# Reading a minibinder's interface with an AlpA family regulator

The surface this binder covers on its target, an AlpA family transcriptional regulator, centers on a helix near the C-terminus. It extends to the tail beyond that helix, the end of an earlier helix and the N-terminal segment. The 90-residue minibinder meets it mainly with its own helices 3 and 4.

Target sequence: MALAFSPIATPTLLRLPGVCAQVGLSKSQIYRLIRAGDFPPPVRLGANSVAWPADQIGMWVHEKISAVRLV

Starting binder: SVGRESLKAESAEEAMRYADEALREIRREIRRAGGSGRPARYSKLKKLYAEVRRTKIKSRLLVRRGAIPDRVALTALKFILAMAINILSQ

Predicted structure:
């Protein structure tokens, strides 16, 4: 994408339930996409604790909608 | 003018109304940048206008067709609104 946020923006982190809600996919679907390289990987917060930057989730959804071909 | 309250939108319909406000504000800023000889800002604003408009149109169509739920459209719209707010503040 040609547009970017300011580097001084404060990131918000989403846990898996929030990610599922925002992208409309199940946990298993998200992890399948991660394995395929087709979804932002999480960041580790500790043992068995991961999160996603909210702006990366929003960007991914926006890119998917932008890729839809309208006729 | 569109502001951070738009990022608290709770439905795609509400977010699309904020997107319409953003489009009007970006259009005004395009005219201002063109009149003051700022070609880099002019180009950036034109790209932003196109992306906001495209996102609104596609999101509305996809929701109407049942291809995506309201919350997914809301996510995409909030993303582009946040970008617009950031750029308009520069």
């Amino acid at each position: 994408m040609a547009l970017a946020f300011s580097p001084i923006a404060t990131p918000t982190l989403l846990r898996l339930p929030g990610v599922c809600a925002q992208v409309g996919l199940s946990k298993s679907q998200i992890y399948r996409l991660i394995r395929a390289g087709d979804f932002p990987p999480p960041v580790r917060l500790g043992a068995n604790s991961v999160a996603w930057p909210a702006d990366q989730i929003g960007m991914w959804v926006h890119e998917k909608i932008s890729a839809v071909r309208l006729v | 003018s569109v502001g951070r309250e738009s990022l608290k939108a709770e439905s795609a319909e509400e977010a699309m109304r904020y997107a319409d406000e953003a489009l009007r504000e970006i259009r005004r800023e395009i005219r201002r940048a063109g009149g003051s000889g700022r070609p880099a800002r002019y180009s950036k604003l034109k790209k932003l206008y196109a992306e906001v408009r495209r996102t609104k149109i596609k999101s509305r169509l996809l929701v109407r067709r049942g291809a995506i739920p309201d919350r997914v459209a809301l996510t995409a719209l909030k993303f582009i609104l946040a970008m617009a707010i950031n750029i308009l503040s520069q």

All structures and outcomes here are a model's predictions, not laboratory measurements. Mutations always refer to the binder, and each variant is built on the running best, initially the starting design.

## 1. I68M/V72S/F79Y

In this binder, I68M/V72S/F79Y sharply reduces predicted binding. M68 still touches target I65, while S72 trades packing on target V23 for a hydrogen bond to the backbone of target Q22. Y79 stays against target G58, M59 and H62 but loses F5. Binder T75 and I80 also lose contact with target V61 and H62, respectively. Weaker nonpolar packing may be responsible, though no mutation is isolated here.

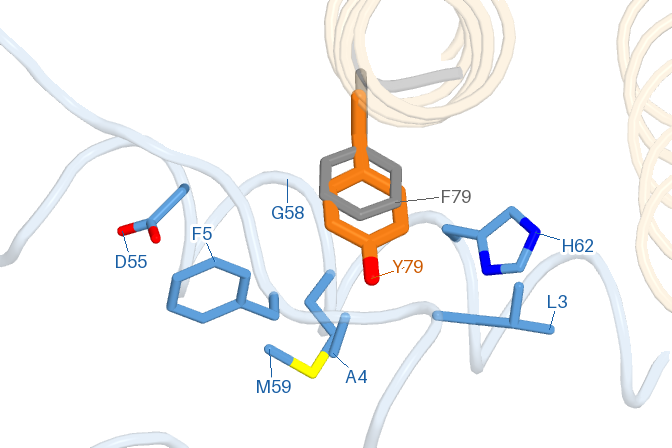
F79Y near target F5, G58, M59 and H62, with the old side chain gray, the new one orange and target residues blue. Throughout, dashed lines are the polar contacts of just the one model drawn; the discussion ignores those that don't recur across predictions.

## 2. F79Y

Evaluated alone, F79Y is predicted to be neutral for binding. The ring still lies on target G58, M59 and H62, although its contact with target F5 and some packing elsewhere disappear. The site seems to tolerate an added hydroxyl, which points to I68M, V72S or the combination as the problem in variant 1. The starting design stays.

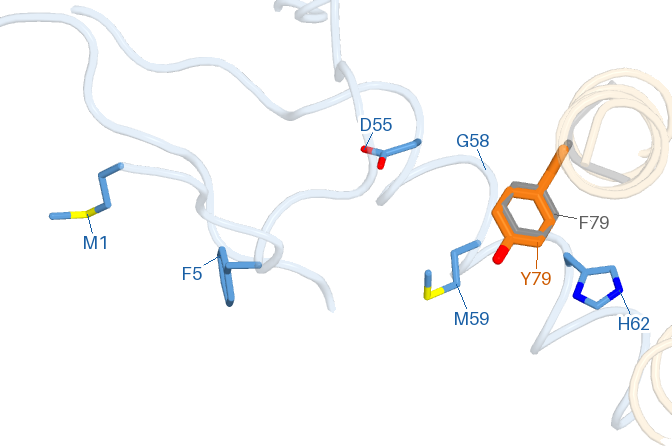
F79Y beside target F5, G58, M59 and H62.

## 3. K58Y/F79W/M83S

Between the running best and K58Y/F79W/M83S, the predicted better binder is the running best, by far. Y58 keeps the lysine's packing on target I65, S66 and L70 but loses its hydrogen bonds to the backbone of target S66 and V68. W79 gains a hydrogen bond to the backbone of target D55 and loses target F5. Small, polar S83 gives up methionine's contacts with target M1, L3 and F5. The losses plausibly outweigh the new bond, but their shares are unknown.

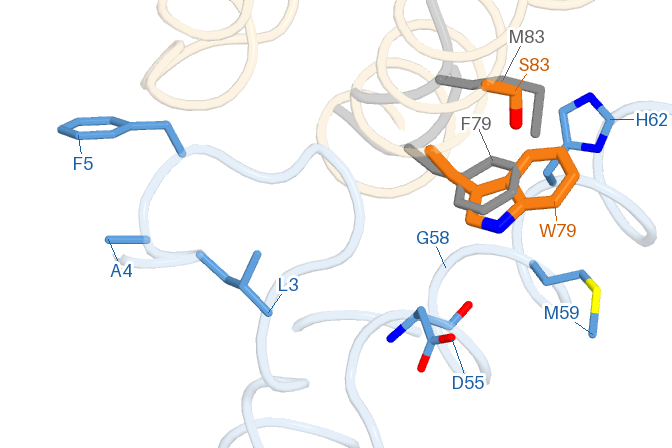
F79W and M83S near target L3, F5, D55 and H62.

## 4. E51K/R71S/I80K

For this binder, E51K/R71S/I80K is expected to hinder binding severely. The model cannot place the variant reliably. Originally, binder E51 hydrogen-bonds to target H62, I80 packs against that histidine, and R71 rests on target A21 and Q22. Flanking the histidine with lysines removes an acceptor and a nonpolar neighbor, a possible but unproven cause.

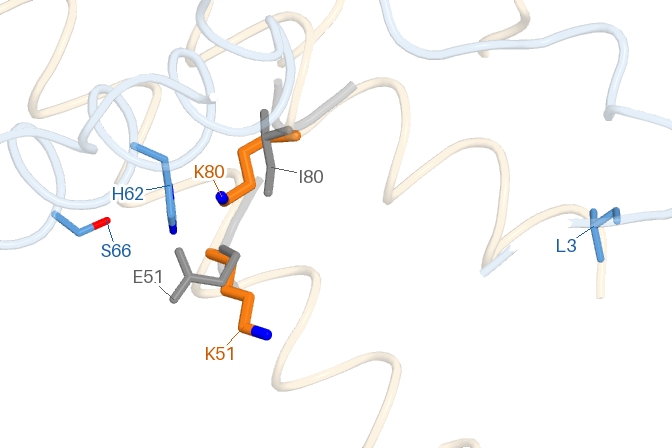
E51K and I80K with target L3, H62 and S66.

## 5. F79K

F79K greatly reduces modelled binding and leaves the binder's position uncertain. Glycine has no side chain, so target G58 offers a shallow spot that a flat ring can cover. A flexible, charged lysine is probably a poor substitute there.

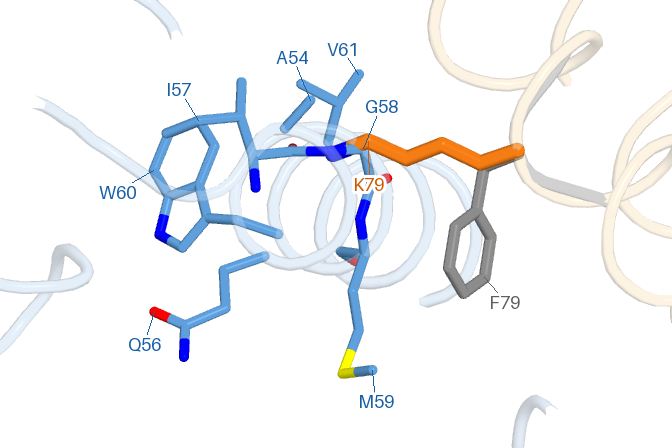
F79K, overlaid on the earlier design's pose, near target G58, M59 and V61.

## 6. F79L

The predicted effect of F79L on binding is strongly unfavorable, again without a reliable pose. Leucine is nonpolar, so hydrophobicity alone seems insufficient against target G58, M59 and H62. Since tyrosine is tolerated, the ring's shape may matter.

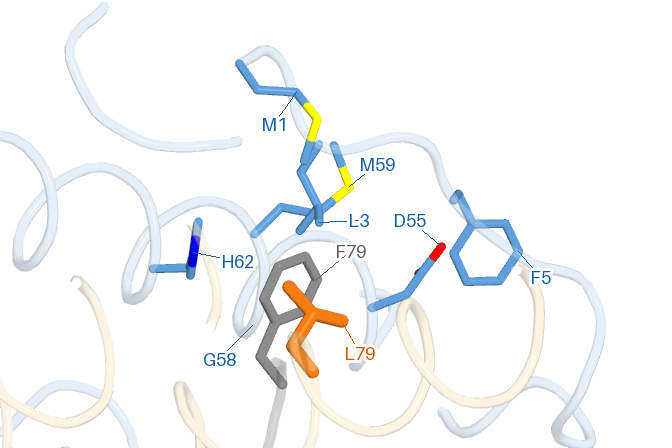
F79L with target F5, G58, M59 and H62.

## 7. E51D

Of the running best and E51D, the variant is the better predicted binder. On helix 3, aspartate keeps the hydrogen bond to target H62 but no longer packs against it, and binder L48 and M83 lose target L3. A shorter acid may form the bond at less cost in flexibility, though the contacts themselves do not explain the gain. E51D is carried forward.

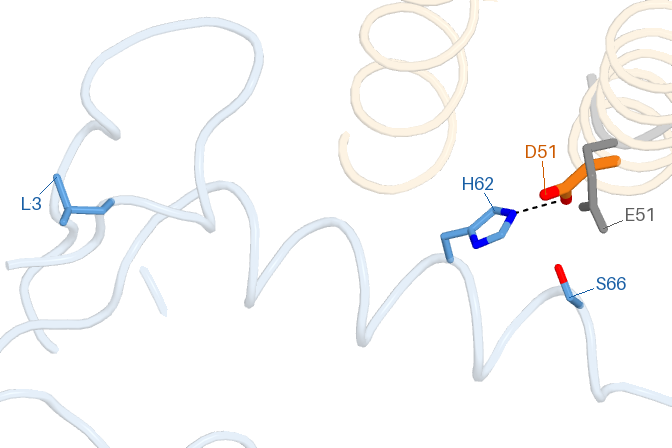
E51D beside target L3, H62 and S66.

## 8. L62V/R71Y/F79D

L62V/R71Y/F79D badly hinders predicted binding, and no dependable pose emerges. In the running best, binder L62 packs on target I65 and V68, and R71 hydrogen-bonds to the backbone of target A21. Valine has less reach, tyrosine replaces a flexible donor with a rigid ring, and D79 brings charge to a packing site. Any of these could contribute.

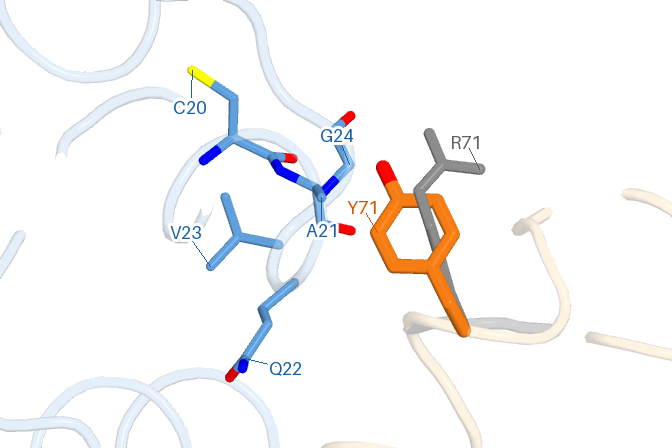
R71Y, overlaid on the earlier design's pose, near target A21, Q22 and G24.

## 9. S6A/K47A/R71Q

In this binder, S6A/K47A/R71Q boosts predicted binding. Positions 6 and 47, in helices 1 and 3, have no stable target contact before or after. Q71 only grazes target A21 and Q22, giving up arginine's backbone hydrogen bond, and binder I68 leaves target I65. The contacts do not account for the improvement. Alanine may stabilize the helices, or lower positive charge may help, but no single mutation can take the credit. All three join the running best.

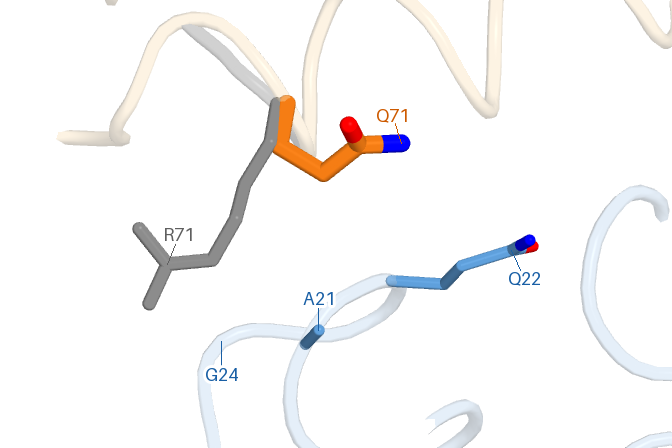
R71Q with target A21, Q22 and G24.

## 10. A76R

For A76R, the computed verdict on binding is strongly unfavorable, with no trustworthy placement. Binder A76, in helix 4, sits against target V61 and H62. A methyl group lets the helices approach closely, and a long, charged arginine probably cannot fit.

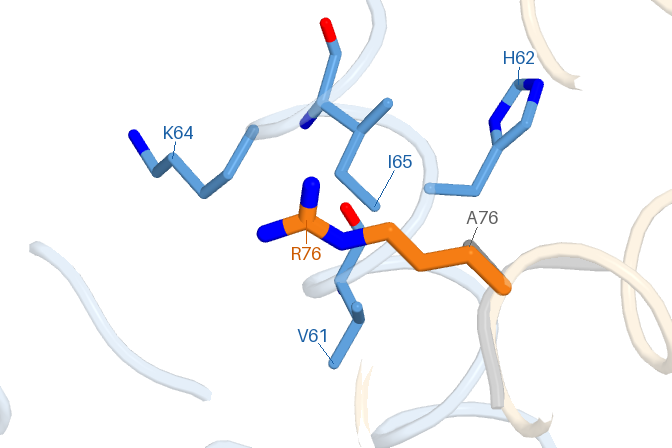
A76R, overlaid on the earlier design's pose, near target V61, H62 and I65.

## 11. T75W

Set against T75W, the running best is by far the better predicted binder. The variant has no well-defined pose. Binder T75 hydrogen-bonds to the backbone of target Q22 while packing on target Q22 and V61. Tryptophan removes the hydroxyl and adds bulk to what looks like a tight junction between target helices.

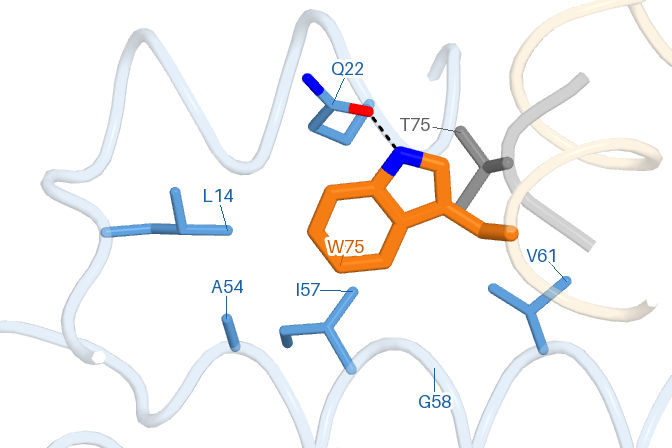
T75W among target Q22, G58 and V61.

## 12. T55D

T55D is expected to hinder binding heavily. The new aspartate still hydrogen-bonds to target H62 but lacks threonine's packing, and binder D51 loses its own bond to that histidine. Binder K58 gains a bond to the backbone of target I65 but stops packing on target S66, while binder L62 loses target I65. Acids one helical turn apart may repel each other or compete for the histidine.

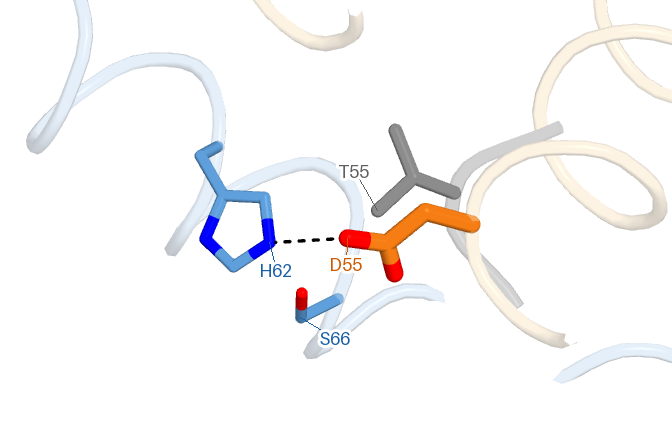
T55D beside target H62 and S66.

## 13. Q71F

Q71F reduces predicted binding. Where glutamine makes only glancing contact, phenylalanine packs on target A21, Q22 and G24. Binder I68 regains target I65, but T75 stops packing on target Q22. The ring may disturb T75's seating, and more contact at this edge need not mean a better design.

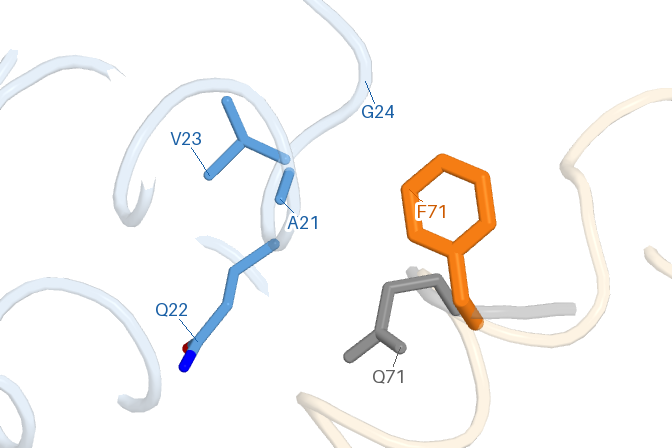
Q71F against target A21, Q22 and G24.

## 14. L61T

L61T comes out neutral for predicted binding. Threonine touches target L70 just as leucine does, suggesting that this peripheral contact with the tail tolerates a smaller, more polar residue. The running best keeps leucine.

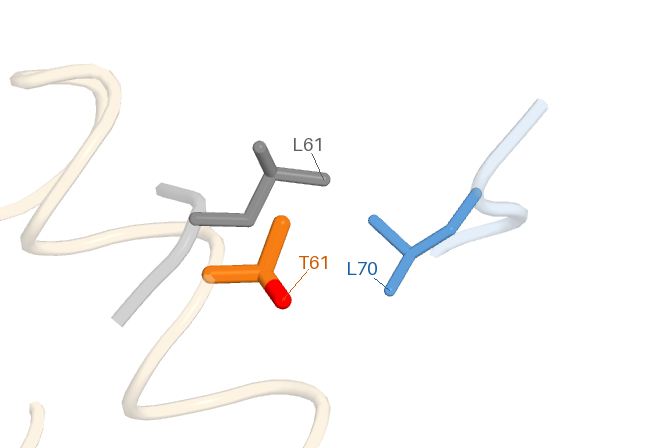
L61T next to target L70.

## 15. D51Q/F79L/I80T

Comparing the running best with D51Q/F79L/I80T, the prediction strongly favors the running best, and the variant cannot be placed with confidence. Every mutation alters a partner of target H62, removing an acid, a ring and some nonpolar bulk. F79L alone is very damaging in variant 6, so it may suffice as the explanation.

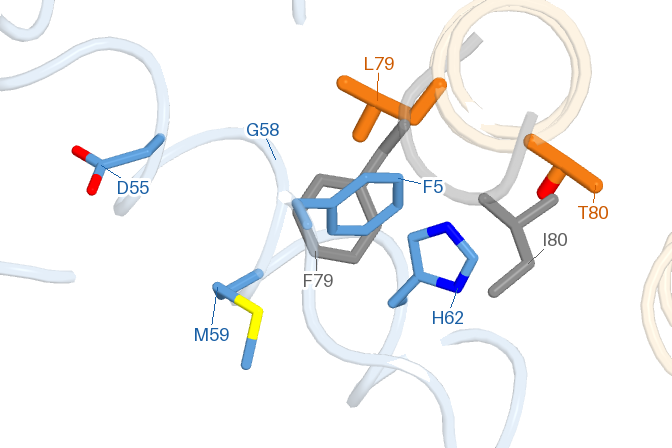
F79L and I80T near target G58, M59 and H62.

## 16. F79T

For this binder, F79T hinders modelled binding. Threonine still touches target G58, M59 and H62 and adds a hydrogen bond to the G58 backbone, but binder A76 loses target V61 and H62. The new bond may partly offset the missing ring. That could explain a milder loss than with leucine or lysine, although those are tested on the starting design.

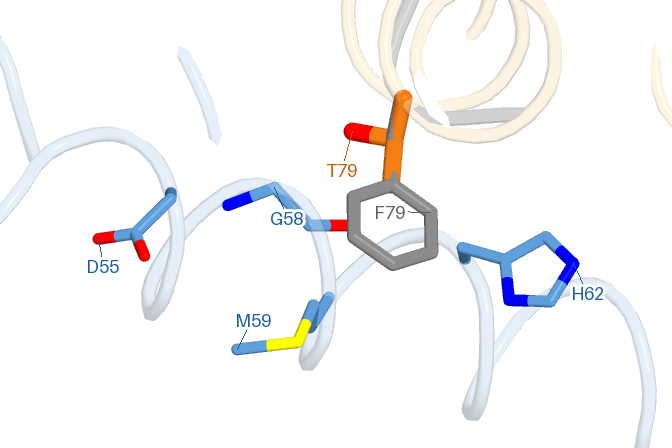
F79T with target G58, M59 and H62.

## 17. D51Y/S59M/T75I

D51Y/S59M/T75I sharply reduces predicted binding and yields no reliable pose. Y51 removes the acid that bonds to target H62, and M59 enlarges a serine that only brushes target I65. I75 keeps threonine's branching but cannot make its side-chain hydrogen bond to target Q22. Lost polar anchors are a plausible cause, but the effects cannot be separated.

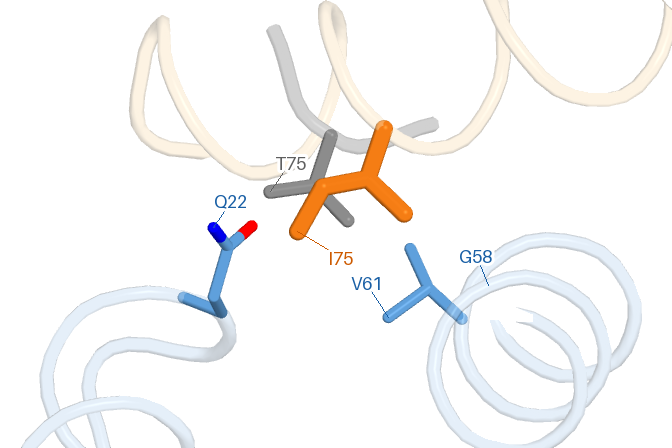
T75I near target Q22, G58 and V61.

## What this target wants

The overall best is variant 9, which carries S6A/K47A/E51D/R71Q. It has a confidently modelled interface and is predicted to bind far better than the starting design.

Final binder: SVGREALKAESAEEAMRYADEALREIRREIRRAGGSGRPARYSKLKALYADVRRTKIKSRLLVRRGAIPDQVALTALKFILAMAINILSQ

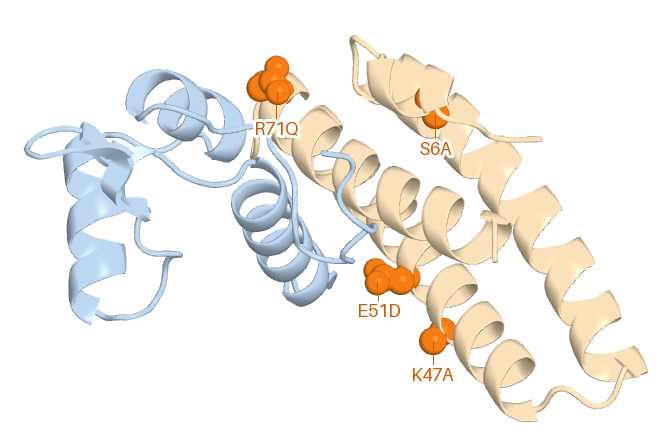
The final complex, with the target pale blue, the binder pale orange and side chains that differ from the start as orange spheres.

The predictions favor a close fit around target H62. On binder helix 3, that means a short acid at 51 and a neutral threonine at 55, each hydrogen-bonding to the histidine. On helix 4, they favor a small residue at 76, phenylalanine or tyrosine at 79 over target G58 and M59, and threonine at 75 to reach the backbone of target Q22.

Binder K58 bonds to the target's backbone where the tail begins, while L62, V72 and I80 supply nonpolar packing. These look worth keeping, though they are only mutated in combinations. Binder position 61 tolerates threonine, and at 71 glutamine is preferred to phenylalanine.

The predictions disfavor bulk at binder positions 75 and 76, a second acid at 55, and lysine, leucine or threonine in place of the ring at 79.